# Mutation by Mutation: A Minibinder Against a Bacterial S24/S26 Peptidase

The target was the bacterial protein annotated as Peptidase s24/s26a/s26b/s26c.

Target sequence: MATVTFDPDCSMDLNLELIKRPASTFFMRAAGTSMTGAGIYPEDILIVDRSLEATDRKVIIAIVNGELTVKRLRLKDGRAFLVAENEGYPPIEITGHMEFAVWGVVTYVVHSV

Starting binder sequence: SLREEVIEILKGSLAFVRSVFEADPEKYGDLLRDPDAYADELEEKIDEYEADPSLTAVQVTKLYFADSDALWDKLAN

Computed backbone of the complex, before any changes:
Amino acid sequence: MATVTFDPDCSMDLNLELIKRPASTFFMRAAGTSMTGAGIYPEDILIVDRSLEATDRKVIIAIVNGELTVKRLRLKDGRAFLVAENEGYPPIEITGHMEFAVWGVVTYVVHSV
Amino acid sequence: SLREEVIEILKGSLAFVRSVFEADPEKYGDLLRDPDAYADELEEKIDEYEADPSLTAVQVTKLYFADSDALWDKLAN
Repeated sequence: MATVTFDPDCSMDLNLELIKRPASTFFMRAAGTSMTGAGIYPEDILIVDRSLEATDRKVIIAIVNGELTVKRLRLKDGRAFLVAENEGYPPIEITGHMEFAVWGVVTYVVHSV
Repeated sequence: SLREEVIEILKGSLAFVRSVFEADPEKYGDLLRDPDAYADELEEKIDEYEADPSLTAVQVTKLYFADSDALWDKLAN
């Protein structure tokens, strides 16, 4: 099993070097358990990049159903779905009747030990 | 509320923007004519959204994304 070593000082320096428009980067705290199958747990910090295109299979942050939520985007047959990575959370189809806004793509998860 | 949550996220984003400008003032001074003006005007926008109870969380989000992009383009070198 591979171990990922996170160095926040090194990672933050690299992010600053690559950041053109800093208002495109957001830090959000995960709540709930809908994405534990993707390794996202309550209280994790999510790094979100608004400049990235939200394509099929990306983990995204969006407002939907009156909540800021983190889900996997699935695009099939011209339809868009937000899918949890945890059994028991049904998919949400995105329709034109919904109040909906994409914030961006989750690029990193920071888990405190 | 969701609206209050969004406002707090945007305030946190602004704090991050200011910290990035402080960490590399030469880079952002080359990219923008006035990085301090950019951050100050974004703060004013967030305050305006907060003060307008008719704006929903989605509307605040979309306005901030549009306003921050437009302001960057206005001040870019």

Every structure and every binding outcome described here was computed, not measured at the bench.

## Asp24 to Met with Ser68 to Ala

The first mutant changed two binder residues. Asp24, in a loop, had no lasting contact with the target. Ser68, on helix 4, only grazed the target's Ala23 and Arg50.

The double change was predicted to help binding, and this mutant became the best design so far. Met24 now lay against the target's Leu16 and Glu17, while Ala68 kept the same light touch as Ser68. A long, greasy side chain probably used this spot better than a short charged one, though the two mutations were not separated.

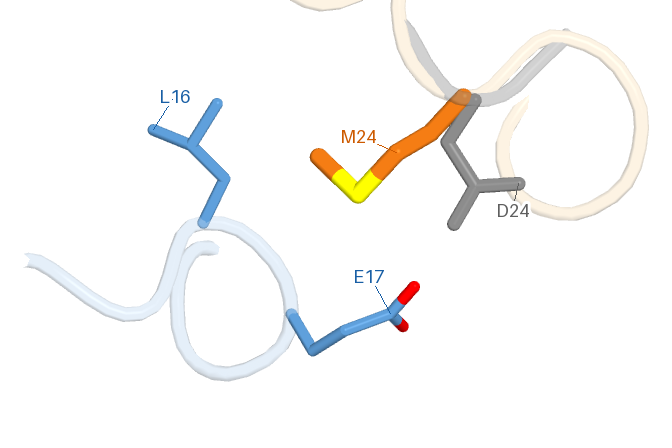
Asp24 to Met, with the old side chain in gray, the new one in orange and the target's Leu16 and Glu17 in blue. These views use one predicted model apiece and draw its polar contacts as dashes; the description keeps to bonds found in a majority of the models.

## Val6 to Ile with Ala68 to Asn

Val6, on helix 1, packed against the target's Trp103. Ala68, on helix 4, grazed Ala23 and Arg50.

Scored against the target, this mutant showed a large predicted loss in affinity, so the best design so far was kept. Ile6 reached Ile63 and Leu68 as well as Trp103, and Asn68 hydrogen-bonded to Arg21 and to the backbone of Ala23. Elsewhere, however, the salt bridge from the binder's Asp73 to Arg21 disappeared. Asn68 may have competed for that arginine, but this pair alone could not settle which mutation did the harm.

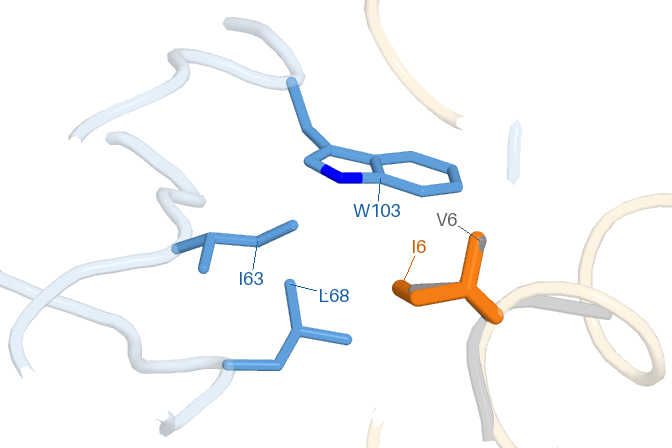
Val6 to Ile, shown with the target's Ile63, Leu68 and Trp103.

## Leu2 to Glu with Tyr28 to His

Leu2, near the start of helix 1, packed on the target's Gly66, Glu67 and Leu68. Tyr28, on helix 2, packed on Pro22 while its side chain hydrogen-bonded to the backbone of Ile19 and Lys20.

With both mutations adopted, the binder was expected to bind the target far more loosely, and the mutant was set aside. Neither new side chain could be placed with confidence, so their contacts are unknown. One plausible factor is that Glu2 put a negative charge near the target's own Glu67, but the loss could not be divided between the two positions.

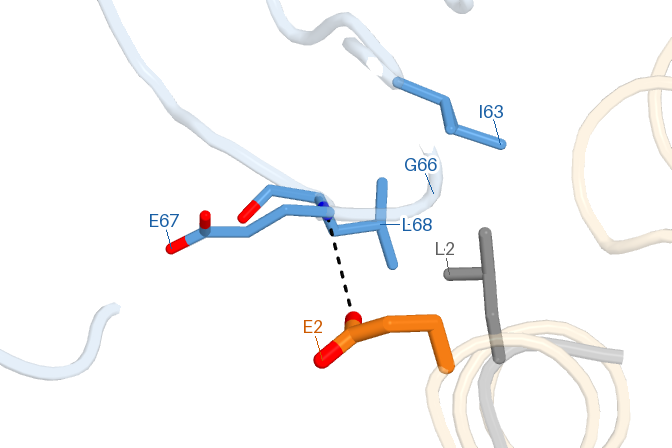
Leu2 to Glu, shown with the target's Ile63, Gly66, Glu67 and Leu68.

## Met24 to Phe with Thr61 to Ser

Met24, gained in the first mutant, packed on the target's Leu16 and Glu17. Thr61, on helix 4, packed on Trp103.

The paired change was predicted to be neutral for binding, and the best design so far stayed in place. Phe24 held the same two target residues, and Ser61 still packed on Trp103 while adding a hydrogen bond to it. Both sites kept their main contacts, which fits the flat result, although two small opposing effects could also have cancelled.

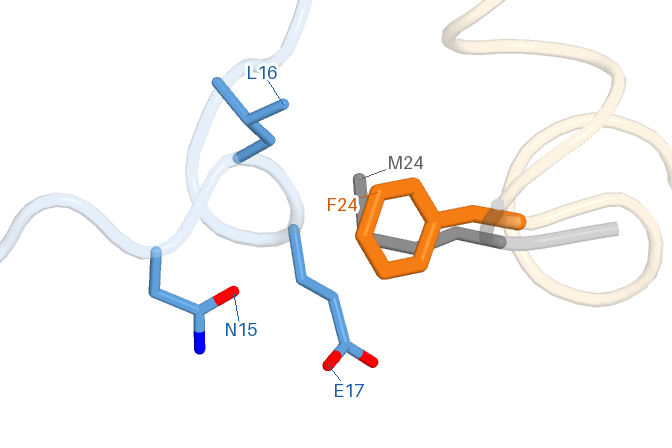
Met24 to Phe, shown with the target's Asn15, Leu16 and Glu17.

## Leu42 to Phe

Leu42, on helix 3, sat at the edge of the interface and made only slight contact with the target's Ala23.

This mutant, scored against the target, showed a predicted loss in affinity and was not carried forward. Yet Phe42 packed more fully on Ala23, and the side chain of the binder's Tyr64 gained a hydrogen bond to that residue's backbone. The contacts therefore do not explain the loss.

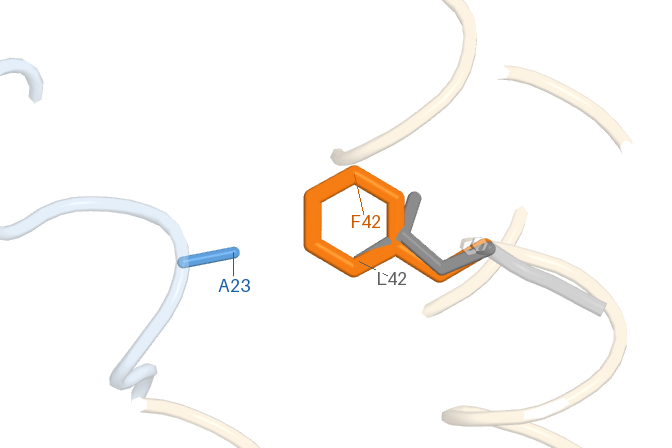
Leu42 to Phe, shown with the target's Ala23.

## Tyr28 to Gln

Here Tyr28 was changed alone. In the best design so far it packed on the target's Pro22 and hydrogen-bonded through its side chain to the backbone of Ile19 and Lys20.

Once Gln28 was adopted, the binder was predicted to bind the target far more loosely, so Tyr28 was retained. Gln28 held no lasting contact. Several neighbors shifted too: Phe16 left Thr25 and Val17 left Pro22, while Leu10 picked up Phe26. Glutamine is polar but has no aromatic ring, so it probably could not replace tyrosine's combination of packing and hydrogen bonding.

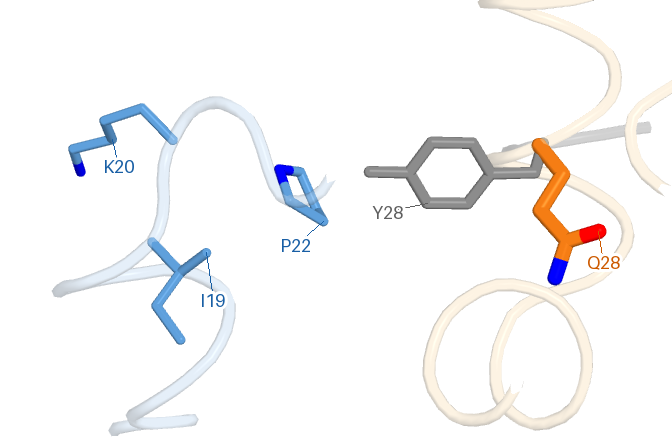
Tyr28 to Gln, shown with the target's Ile19, Lys20 and Pro22.

## Val17 to Ala with Tyr28 to Arg

Val17, on helix 1, packed on the target's Pro22 and Ala23. Tyr28 made the contacts just described.

This pair of changes was predicted to hurt binding badly, and the best design so far was unchanged. Ala17 kept Pro22 but lost Ala23, and Arg28 found no steady partner. Since Tyr28 to Gln had been costly by itself, loss of the tyrosine ring probably mattered here as well. What Val17 to Ala contributed remains unknown.

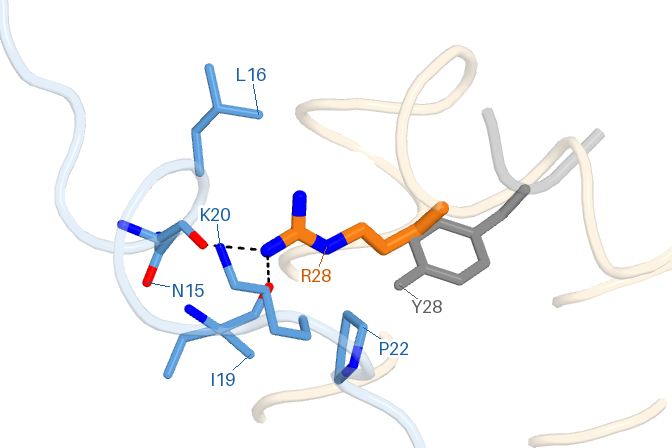
Tyr28 to Arg, with the old binder laid onto the new pose, shown with the target's Asn15, Leu16, Ile19, Lys20 and Pro22.

## Ile9 to Thr with Lys27 to Thr

Ile9, on helix 1, packed on the target's Phe26, Met28 and Trp103. Lys27, on helix 2, used its side chain to hydrogen-bond to the backbone of Glu17 and Ile19.

Scored against the target, the mutant carried a large predicted loss in affinity and was dropped. Thr9 kept only Trp103, and Thr27 touched nothing steadily. Threonine is smaller and more polar than isoleucine and shorter than lysine, so both sites plausibly suffered, but their shares could not be told apart.

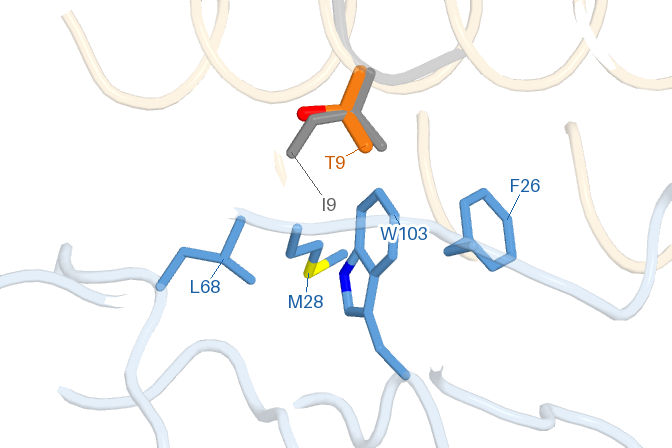
Ile9 to Thr, shown with the target's Phe26, Met28, Leu68 and Trp103.

## Val6 to Ile

This mutant tested Val6 to Ile without any partner. Val6 packed on the target's Trp103.

With Ile6 adopted, the binder was predicted to bind the target about as before, so Val6 stayed. Ile6 again reached Ile63 and Leu68 along with Trp103. Both side chains are greasy and similar in size, which may be why the swap mattered little. The result also casts suspicion on Asn68 in the earlier pair, unless the two mutations were harmful only together.

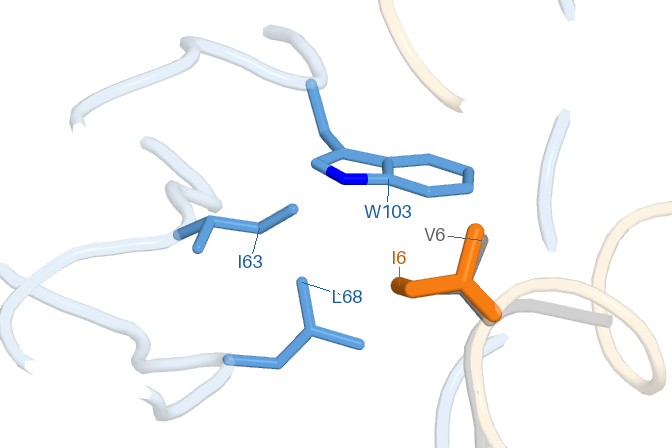
Val6 to Ile as a single mutation, shown with the target's Ile63, Leu68 and Trp103.

## Val6 to Ala with Asp73 to Gly

Val6 packed on the target's Trp103, and Asp73, on helix 4, formed a salt bridge with Arg21.

The double change was predicted to hurt binding severely, and it was not kept. Ala6 still touched Trp103, but Gly73 had no steady contact. The mutant lost greasy bulk at one site and a negative charge at the other; either or both could underlie the drop.

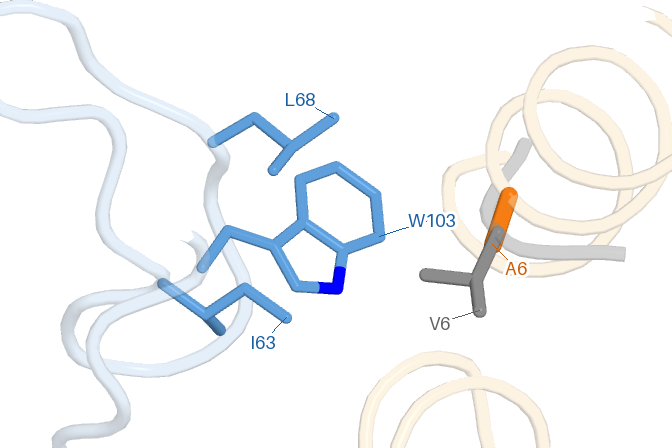
Val6 to Ala, shown with the target's Ile63, Leu68 and Trp103.

## Asp73 to Asn

Asp73 was next changed alone, starting from its salt bridge with the target's Arg21.

This mutant, scored against the target, showed a predicted loss in affinity, leaving the best design so far as it was. Asn73 still hydrogen-bonded to Arg21. Because asparagine is close to aspartate in size but uncharged, the missing negative charge is the likeliest reason.

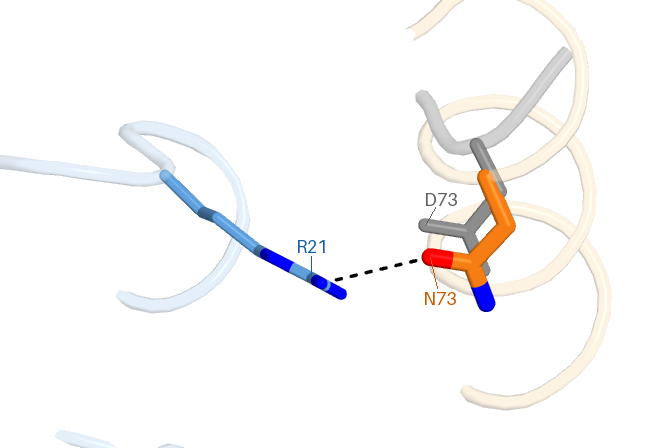
Asp73 to Asn, shown with the target's Arg21.

## Ser13 to Gln

Ser13, on helix 1, packed on the target's Phe26.

Once Gln13 was adopted, the binder was expected to bind the target more loosely, and Ser13 was retained. Gln13 in fact touched more of the target: it packed on Ala23, Thr25 and Phe26, and its side chain hydrogen-bonded to the backbone of Ala23 and Thr25. Meanwhile the binder's Phe16 lost Pro22 and Tyr64 lost Phe26. The larger side chain may have disturbed these aromatic neighbors.

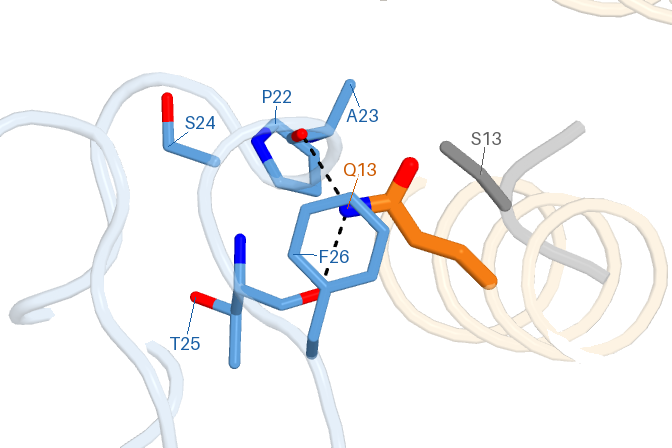
Ser13 to Gln, shown with the target's Pro22, Ala23, Ser24, Thr25 and Phe26.

## Val20 to Gln with Met24 to Asn

Val20, on helix 1, packed on the target's Pro22, and Met24 packed on Leu16 and Glu17.

The paired change was predicted to hurt binding, so neither mutation was carried forward. Gln20 packed on Ile19 and Pro22 and hydrogen-bonded to Asn15, but Asn24 only brushed Asn15. Both mutations replaced a greasy side chain with a polar one, which may suit this area poorly; their effects were not separated.

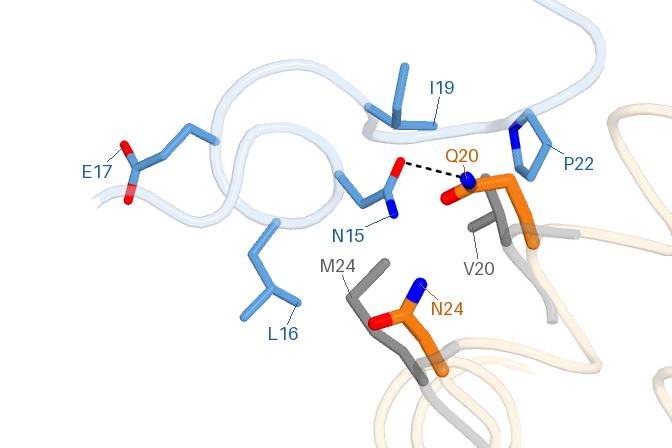
Val20 to Gln and Met24 to Asn, shown with the target's Asn15, Leu16, Glu17, Ile19 and Pro22.

## Thr61 to Ile

Thr61, on helix 4, packed on the target's Trp103.

Scored against the target, this mutant showed a predicted gain in affinity and became the best design so far. Ile61 kept Trp103 and added Ile63. Its larger, fully greasy side chain probably suited these two hydrophobic residues better than threonine did.

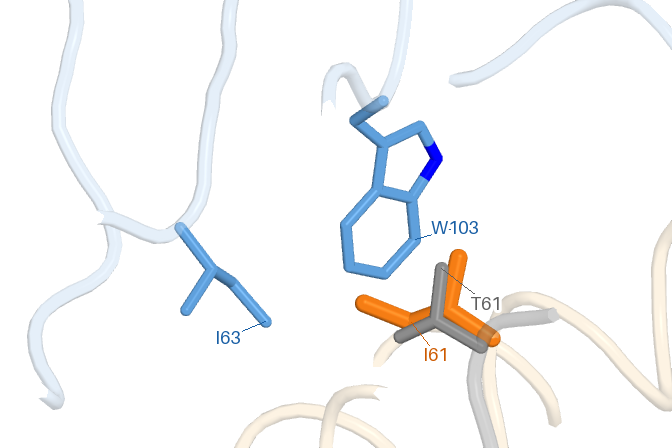
Thr61 to Ile, shown with the target's Ile63 and Trp103.

## Lys27 to Glu with Phe65 to Leu

Lys27 hydrogen-bonded through its side chain to the backbone of the target's Glu17 and Ile19. Phe65, on helix 4, packed on Phe26, Arg50 and Trp103.

With both mutations adopted, the binder was predicted to bind the target far more loosely, and the mutant was rejected. Glu27 had no steady contact, and Leu65 kept only Arg50. One site had its charge reversed and the other lost an aromatic ring, so both may have contributed.

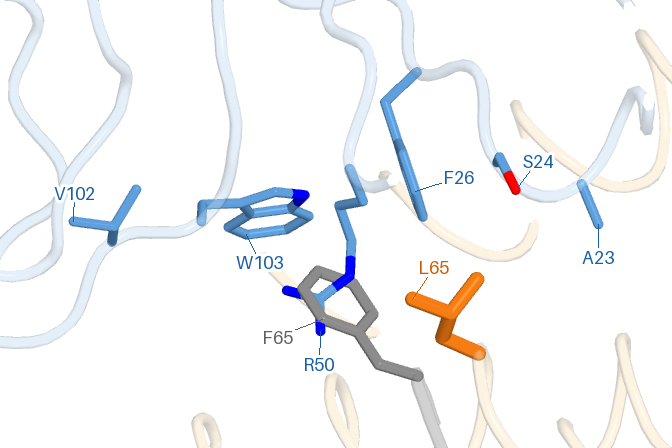
Phe65 to Leu, shown with the target's Ala23, Ser24, Phe26, Arg50, Val102 and Trp103.

## Asp73 to Glu

Asp73 still formed its salt bridge with the target's Arg21 in the best design so far.

The change to Glu73 was predicted to be neutral for binding, and Asp73 was kept. Glu73 only skimmed Arg21, so the salt bridge was no longer seen. Retaining a negative charge near the arginine may have been enough to preserve binding.

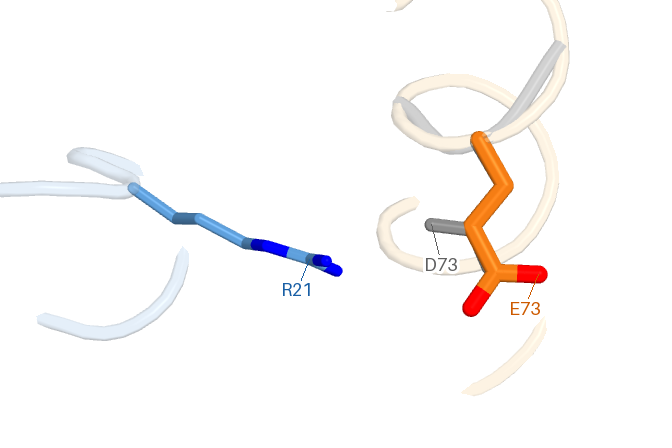
Asp73 to Glu, shown with the target's Arg21.

## The overall best design

The overall best design carried Asp24 to Met, Ser68 to Ala and Thr61 to Ile. It was predicted to bind far more tightly than the starting binder.

Final binder sequence: SLREEVIEILKGSLAFVRSVFEAMPEKYGDLLRDPDAYADELEEKIDEYEADPSLTAVQVIKLYFADADALWDKLAN

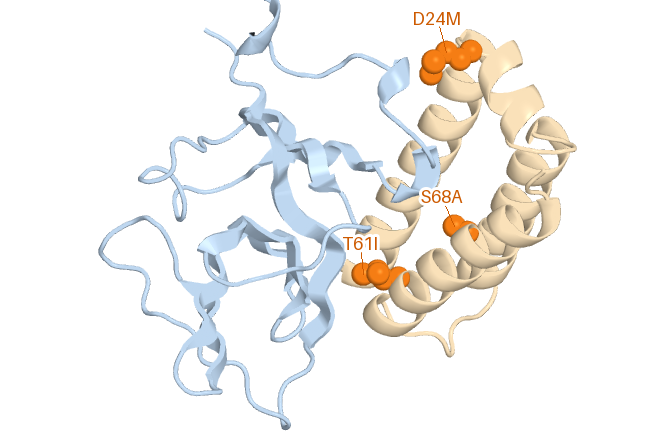
The whole final complex, with the target in pale blue, the binder in pale orange and the side chains that differ from the start as orange spheres.

## What this target wants from a binder

The predictions favor a greasy face on helix 1, where Leu2, Val6, Ile9, Leu10, Phe16, Val17, Val20 and Phe21 meet the target's hydrophobic surface. Position 6 accepted Val or Ile. Polar replacements at 2, 9 and 20 appeared only in losing pairs, so caution there is sensible but not proven. On helix 4, Ile61 was favored over Thr beside the target's Ile63 and Trp103, and Phe65 is probably worth keeping.

Tyr28 had the most consistent support: Gln alone was very costly, and His and Arg each appeared in badly weakened pairs. An aromatic side chain that can also hydrogen-bond seems to suit this spot. Lys27 likewise looks worth keeping, though Thr and Glu were tested there only alongside other mutations.

Near the target's Arg21, position 73 favors a negative charge: Asp and Glu scored alike, while neutral Asn was worse. Asp69, which bridges Arg21 and Arg50, was never tested. At position 24, Met or Phe looks safer than Asn, within the limits of paired tests.

Finally, extra contacts did not guarantee a better prediction. Phe42 and Gln13 both touched more of the target and fared worse, and Asn68 is suspect despite its new hydrogen bonds. The predictions favor keeping Leu42, Ser13 and the small Ala68.